Side-chain swaps in a nanobody modelled against streptococcal orotate phosphoribosyltransferase

Target, Streptococcus orotate phosphoribosyltransferase (possibly a single domain): MVKGQKMVVIEDLISTGGSVLEAVAAAEREGADVLGVVAIFTYELPKADANFEASGVRLETLSNYSELIKVAKVQGYIDADGLELLKKFKANQETWQD

Starting nanobody (VHH): QVKLEESGGGLVQAGGSLRLSCAASERLSDLYLVAWFRQAPGAEREFVAVINWGNGATYYADSVKGRFTISRDNAKVTVYLQMNNLKREDTAVYFCAVKRLGGDVLEASEYLYWGQGTQVTVSS

In silico complex, binder last:
């Protein structure tokens, strides 16, 4: 049992957050004090918001989908019409999966 | 095995209020989430709200946010759903359910134990 040990769980990508929150739950069942999850990137999916909010687990990320598409537009990978399409695509993210 | 018993359903006029209760047969783990789902005729079960039994964190579906409040009473091992400003679209059988922390809180198939359901009917 790792009772009382403070832990941070590290991930590369957050889509729904289901897998990492299972890892958090497993650590907490062993007695760890999980301070939160740190990841490189999040897609900012509504399911992820639901999962982290319901769990009470903090999520910190280095970047996210909104920043990615903003940078892509600035760097010329997409134009203004492409940016609006990607915003609309993300807005319809009920079909995204982990 | 946890048994769940919902109560508090009934017929109510639009704009009215109801309070649902979900009583558990035994103490719940602090790592459990307790959720309400609802199912209208001919539809799939739809997530409504969830509370973390251990720490009290909550999450609500957009369709009920600001109108419904989920809460718990640790001593009575009971979860409540206060439903205000009810609309005709809220008519459904309401189920309480329990899952362990982790996974997808919106995914009904991840819930371990389910109540029998209580009918809520909102008249116009």
């Amino acid at each position: 049992m790792v009772k009382g040990q403070k832990m941070v769980v590290i991930e590369d990508l957050i889509s729904t957050g289901g897998s990492v929150l299972e890892a958090v739950a497993a650590a907490e069942r062993e007695g760890a004090d999980v301070l939160g999850v740190v990841a490189i990137f999040t897609y900012e999916l509504p399911k992820a918001d639901a999962n982290f909010e319901a769990s009470g687990v903090r999520l910190e990320t280095l970047s996210n989908y909104s920043e990615l598409i903003k940078v892509a537009k600035v760097q010329g990978y997409i134009d203004a019409d492409g940016l609006e399409l990607l915003k609309k695509f993300k807005a319809n993210q009920e079909t995204w999966q982990d | 095995q946890v048994k769940l018993e919902e109560s508090g359903g009934g017929l109510v006029q639009a704009g009215g209020s109801l309070r649902l209760s979900c009583a558990a047969s035994e103490r719940l783990s602090d790592l459990y989430l307790v959720a309400w789902f609802r199912q209208a005729p001919g539809a799939e079960r739809e997530f409504v709200a969830v509370i973390n039994w251990g720490n009290g964190a909550t999450y609500y579906a957009d369709s009920v946010k600001g109108r419904f409040t989920i809460s718990r009473d640790n001593a009575k091992v009971t979860v409540y759903l206060q439903m205000n400003n009810l609309k005709r679209e809220d008519t459904a059988v309401y189920f309480c359910a329990v899952k362990r922390l982790g996974g997808d809180v919106l995914e009904a198939s991840e819930y371990l134990y389910w109540g029998q359901g209580t009918q809520v009917t909102v008249s116009s």

The site is a largely helical surface comprising target Gly18, Leu21, Glu22, Val24, Ala25, Glu28, Arg29, Lys47, Ala50, Asn51 and Glu53 to Ser55, bordered by loop residues Val34, Gly56 and Val57. Numbering is sequential along each chain and follows no antibody scheme. All structures and binding effects are predictions from computer-built interfaces, not measurements. Each design is made from and compared with the parent sequence, the best so far, and every swap is in the binder.

Predicted engagement of the target by the Gly103His variant wanes. Gly103, in CDR3, hydrogen-bonds backbone to backbone with target Gly18, an approach that may leave little room for a side chain. The variant cannot be placed reliably.

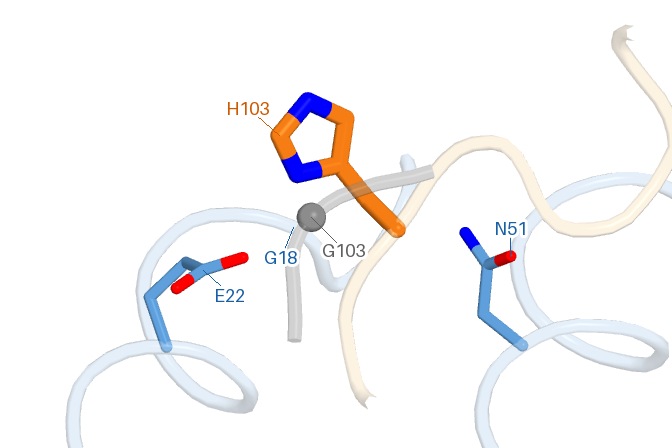
Gly103His near target Gly18, Glu22 and Asn51, with the old side chain gray, the new one orange and target residues blue. Each close-up shows one of several predicted models, with close polar atoms joined by dashes; only those that persist from model to model count as bonds in the text.

Where Tyr59Phe + Gly103Gln is made, predicted affinity slips. Tyr59, in CDR2, rests against target Ala50, Glu53 and Ala54, and phenylalanine removes only its hydroxyl. The loss of Gly103 may again be responsible, but the pose is uncertain and the swaps are not separated.

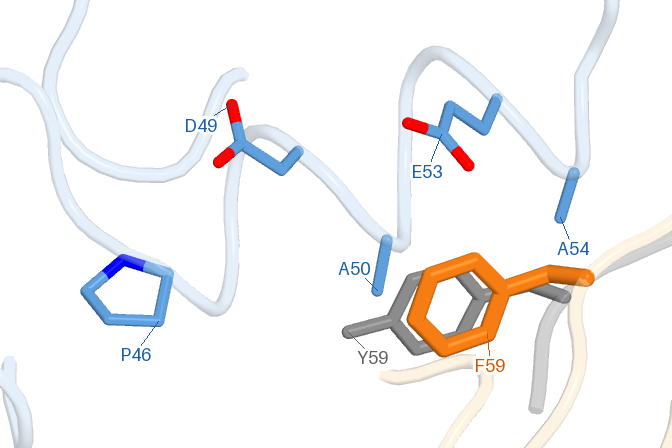
Tyr59Phe near target Ala50, Glu53 and Ala54.

Carrying Gly102Asp + Leu106Lys, the binder is impaired in predicted binding. In CDR3, Gly102 grazes target Gly18, Leu21 and Glu22, while Leu106 leans on target Ala50. Aspartate could be repelled by Glu22, and lysine may suit alanine poorly, though no dependable pose confirms either idea.

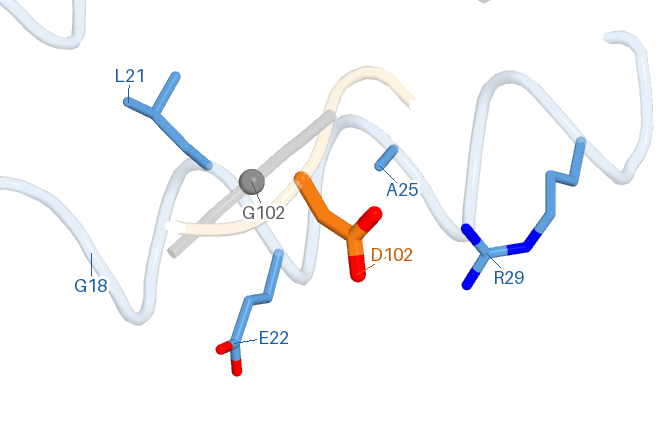
Gly102Asp near target Gly18, Leu21 and Glu22.

With Tyr59Met + Gly102Asp in place, computed binding falls. Flexible methionine replaces the ring over target Ala50 and Ala54, and the acid again enters near target Glu22. The new contacts are unresolved, so neither swap can be singled out.

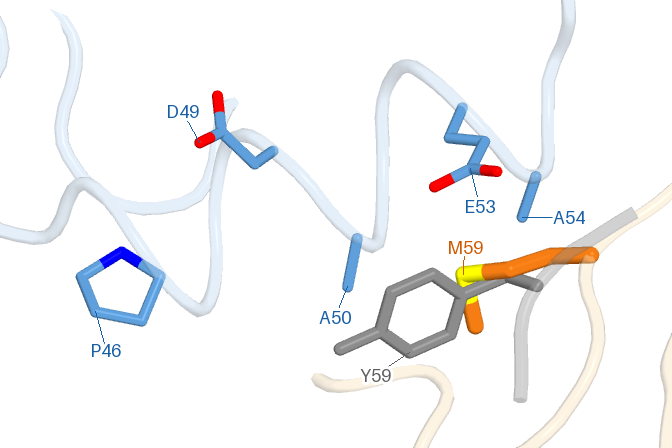
Tyr59Met near target Ala50, Glu53 and Ala54.

Modelled engagement by the Ala57Phe variant weakens. Binder Ala57, in CDR2, just brushes target Glu53 to Gly56. The variant finds no convincing placement, perhaps because that gap cannot take a ring.

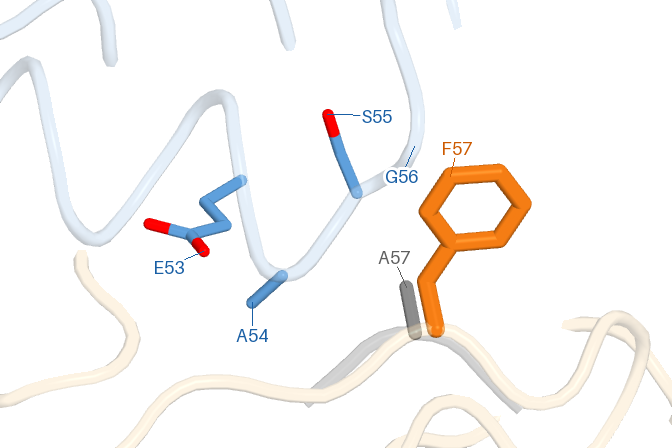
Ala57Phe near target Glu53, Ala54, Ser55 and Gly56.

Where Asp104Tyr is made, expected affinity slips. Asp104, in CDR3, forms a salt bridge with target Lys47 that neutral tyrosine cannot reproduce. This loss is a plausible cause, although the variant's pose is unsettled.

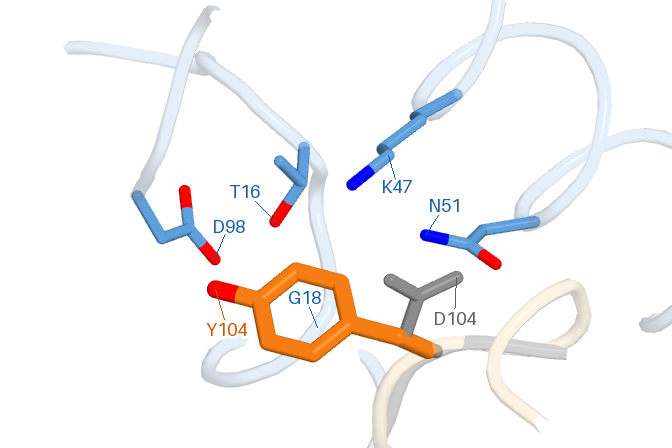
Asp104Tyr, laid onto the parent's pose, near target Lys47 and Asn51.

Carrying Tyr59Asp + Gly103Ala, the binder is predicted to bind less well. Aspartate brings a negative charge toward target Glu53, and alanine adds a methyl group beside the backbone bond to target Gly18. Either could interfere, and the model offers no trustworthy arrangement.

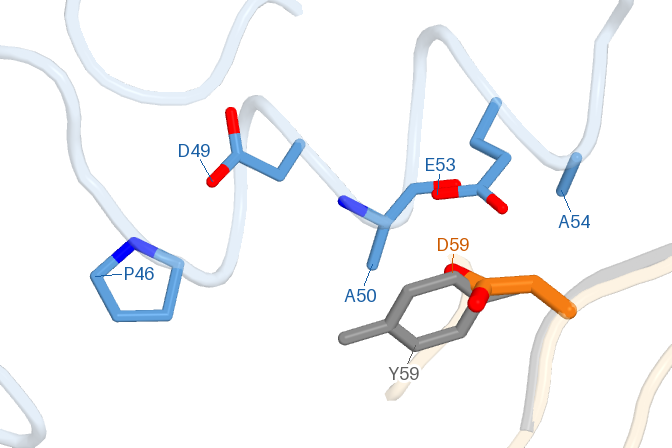
Tyr59Asp, laid onto the parent's pose, near target Ala50, Glu53 and Ala54.

With Val50His + Gly102Val in place, predicted binding falls. Binder Val50, in CDR2, has only marginal contact with target Ala54, as Gly102 does with the helix around target Leu21. Both replacements are bulkier and might crowd the interface, but their contacts cannot be assigned.

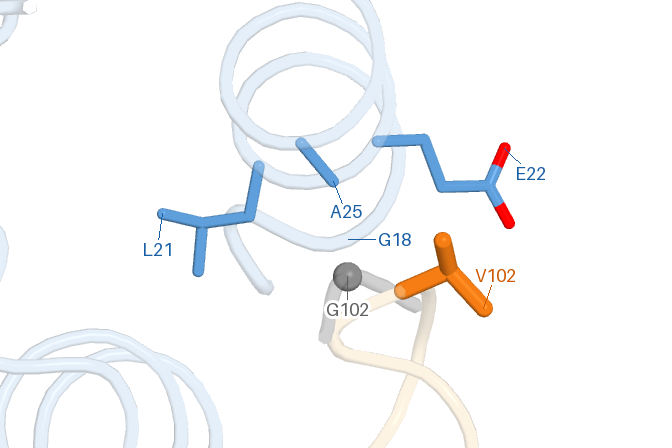
Gly102Val, laid onto the parent's pose, near target Gly18, Leu21 and Glu22.

Computed engagement by the Gly103Asn + Val105Ile variant wanes. Val105, in CDR3, nestles against target Ala50, Asn51 and Ala54, its backbone hydrogen-bonded to Asn51. Isoleucine may overfill that spot, but the pose is unreliable, as with every replacement of Gly103 so far.

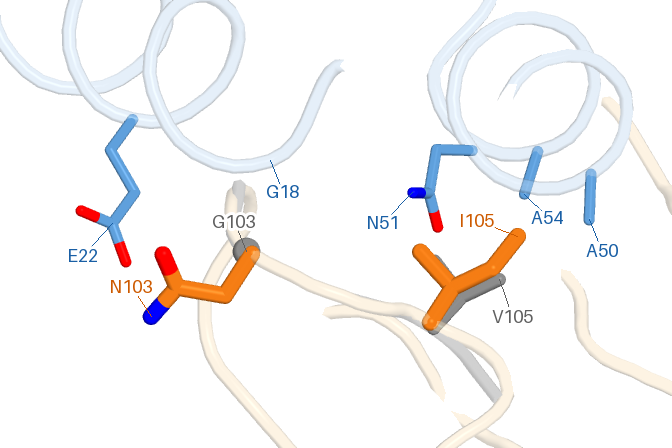
Gly103Asn + Val105Ile, laid onto the parent's pose, near target Gly18, Ala50, Asn51 and Ala54.

Where Leu31Tyr + Asn55Arg is made, predicted affinity climbs. In CDR1, Leu31 touches target Arg29, whereas tyrosine covers both Glu28 and Arg29 and hydrogen-bonds to the Glu28 backbone. In CDR2, Asn55 bonds to the backbone of target Ser55. The longer arginine instead forms a salt bridge with target Glu28, lies against Gly56 and bonds to the backbones of Val34 and Gly56. Its guanidinium group suits a site that offers an acid beside backbone carbonyls. The swaps share the credit, and this design becomes the parent sequence.

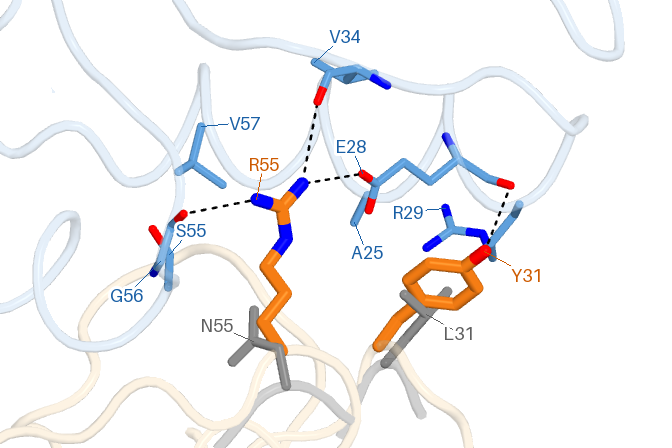
Leu31Tyr + Asn55Arg near target Glu28, Arg29, Val34 and Gly56.

Carrying Asn52Gln, the binder is improved in predicted binding. This CDR2 residue exchanges a hydrogen bond to the backbone of target Ser55 for packing against the same residue. Binder Tyr31 now reaches target Ala25, and binder Leu101 reaches target Leu21 and Val24. Meanwhile, Tyr31 and Arg55 lose their bonds to the Glu28 and Gly56 backbones, respectively, and Leu106 leaves target Ala50. The longer side chain may reseat the binder, trading polar contacts for nonpolar ones. Gln52 is carried forward.

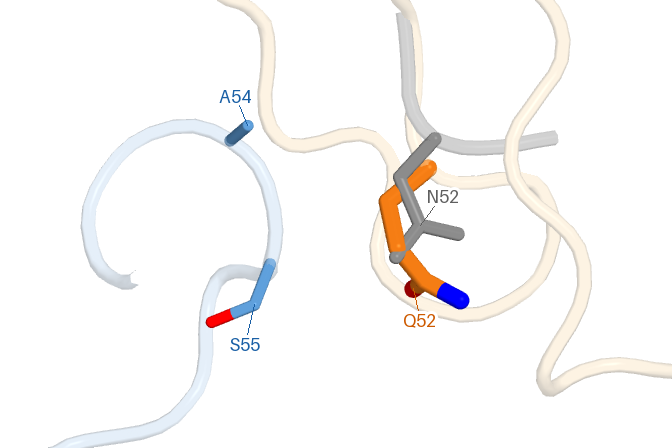
Asn52Gln near target Ala54 and Ser55.

With Tyr59Asn in place, modelled binding falls sharply, and no credible pose remains. Short, polar asparagine probably cannot cover target Ala50, Glu53 and Ala54 as the ring does. Made alone, this swap points to a need for nonpolar bulk here.

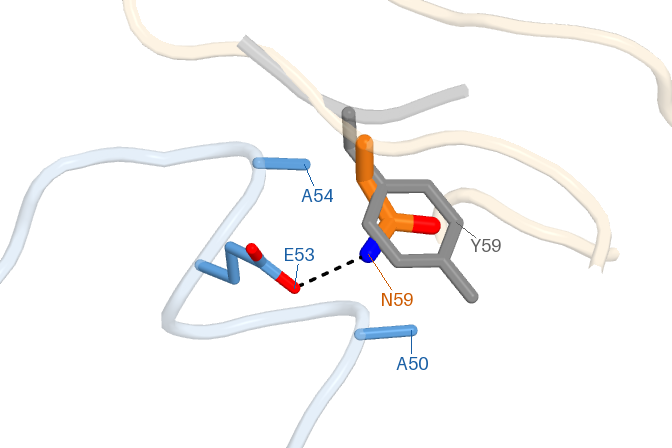
Tyr59Asn near target Ala50, Glu53 and Ala54.

Predicted engagement by the Arg55Asn variant wanes steeply. Restoring asparagine removes the charge that pairs with target Glu28 and shortens the side chain that rests on target Gly56, leaving the binder's placement in doubt. Arginine therefore appears important in its own right in this parent.

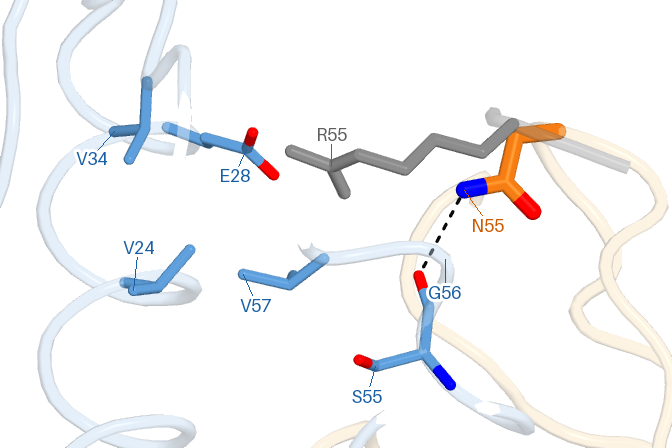
Arg55Asn near target Glu28, Val34 and Gly56.

Where Tyr59Leu + Arg100Glu is made, computed affinity climbs. Leucine keeps the contacts with target Ala50, Glu53 and Ala54, so these do not require a ring. In CDR3, Arg100 sits close to the like charge of target Arg29, and glutamate turns that repulsion into a salt bridge. Binder Leu101 withdraws from target Leu21 and Val24. The charge reversal is the more obvious explanation, though it is not tested alone. Both swaps join the parent sequence.

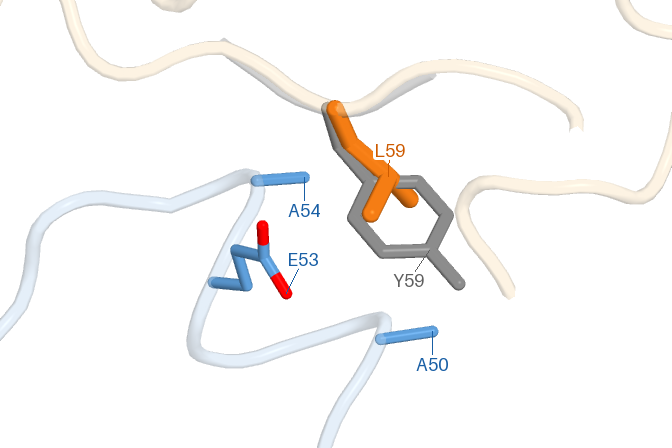
Tyr59Leu near target Ala50, Glu53 and Ala54.

Carrying Gln52His + Leu101Lys, the binder is impaired in expected binding. Histidine stays against target Ser55 and adds a bond to its backbone. Lysine, in CDR3, leaves leucine's contact with Ser55 to lie along target Val24, Ala25 and Val57 and pair with Glu28. Binder Arg55 regains its bond to target Gly56 but loses contact with Val57. These mostly favorable-looking changes do not explain the decline, although lysine might compete with Arg55 for Glu28.

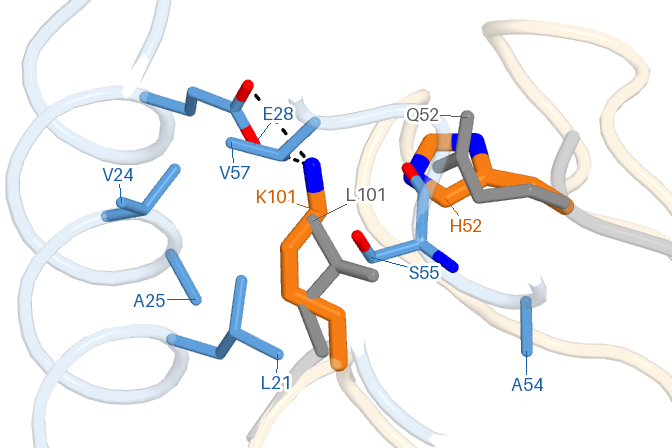
Gln52His + Leu101Lys near target Val24, Ala25, Glu28, Ser55 and Val57.

With Tyr31His + Leu59Phe in place, predicted binding falls. Histidine still meets target Ala25, Glu28 and Arg29, and phenylalanine still meets target Ala50, Glu53 and Ala54. The unchanged partners give no clear reason, but the smaller, more polar ring at position 31 may cover its patch less well.

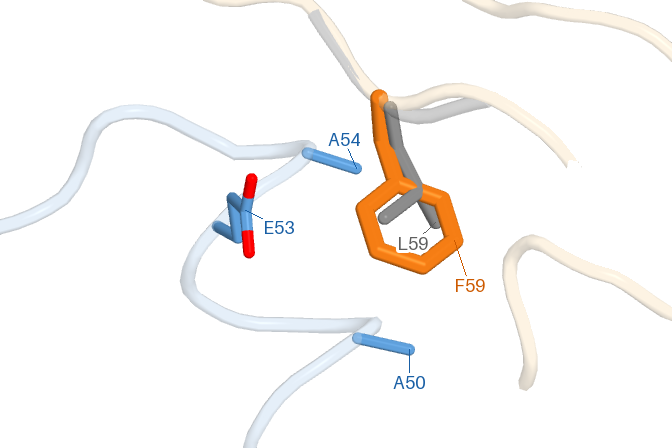
Leu59Phe near target Ala50, Glu53 and Ala54.

Modelled engagement by the Tyr31Trp variant persists roughly unchanged. Tryptophan lies over target Ala25, Glu28 and Arg29 just as tyrosine does, suggesting that a broad aromatic face matters more than the hydroxyl. The parent sequence keeps tyrosine.

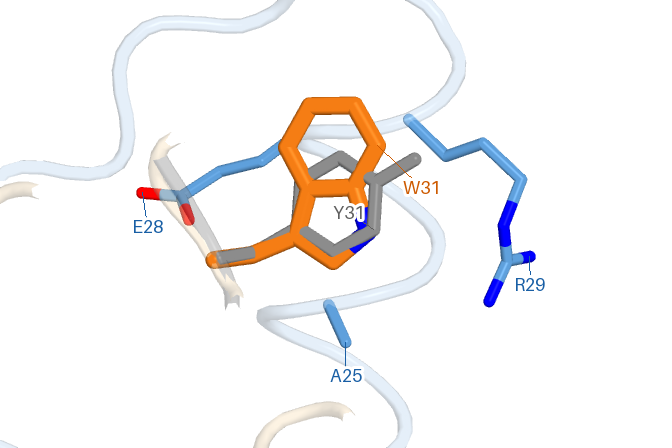
Tyr31Trp near target Ala25, Glu28 and Arg29.

Where Tyr31Gln + Val50Met is made, predicted affinity slips. Glutamine retains target Ala25 and Glu28 but loses Arg29, while methionine makes firmer contact than valine with target Ala54. Binder Leu101 gains target Val24 and Ala25, but binder Arg55 loses its Val34 bond and its Val57 contact. Removing the ring and disturbing Arg55 may outweigh the added packing, though the swaps are not separated.

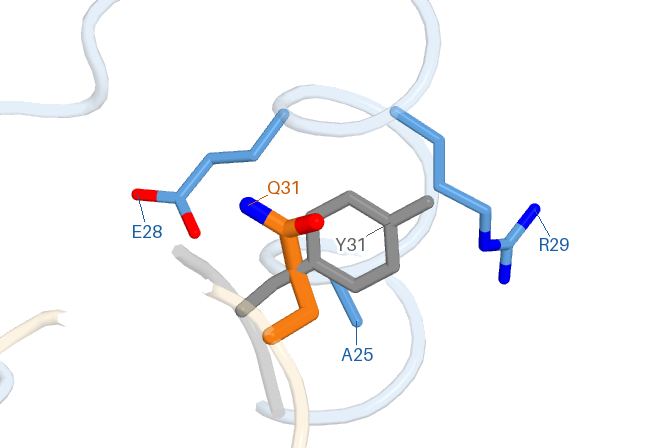
Tyr31Gln near target Ala25, Glu28 and Arg29.

The best design overall carries Leu31Tyr + Asn52Gln + Asn55Arg + Tyr59Leu + Arg100Glu. It is predicted to bind far better than the starting nanobody, with moderate confidence in the modelled interface.

Final nanobody: QVKLEESGGGLVQAGGSLRLSCAASERLSDYYLVAWFRQAPGAEREFVAVIQWGRGATLYADSVKGRFTISRDNAKVTVYLQMNNLKREDTAVYFCAVKELGGDVLEASEYLYWGQGTQVTVSS

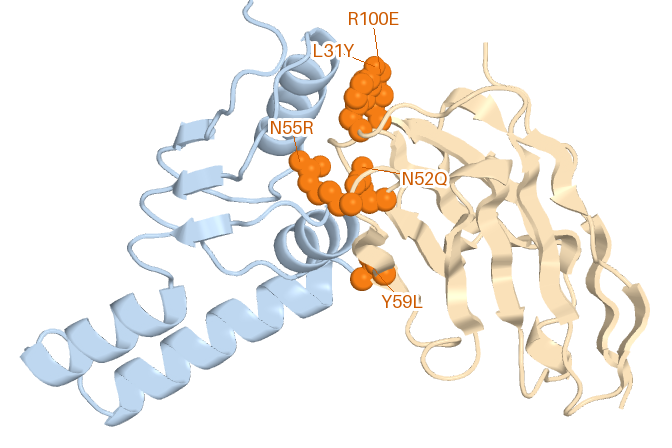
The whole final complex, with the target pale blue, the binder pale orange and side chains that differ from the start as orange spheres.

For this target, the predictions favor complementary charges at binder positions 55, 100 and 104: arginine for target Glu28 and the neighboring loops, glutamate for target Arg29, and aspartate for target Lys47. They also favor a large aromatic at 31 over target Ala25, Glu28 and Arg29, glutamine at 52 against target Ser55, and nonpolar bulk such as leucine at 59 over target Ala50, Glu53 and Ala54. The favored CDR3 retains Leu101 against target Ser55, Gly103 for backbone bonds to target Gly18 and Asn51, and Val105 against target Ala50, Asn51 and Ala54. The clearest swaps to avoid are asparagine in place of Arg55 or the bulky residue at 59, followed by histidine at 103, phenylalanine at 57 and tyrosine at 104. Other replacements of the glycines at 102 and 103 also look unfavorable, although that evidence comes only from paired swaps.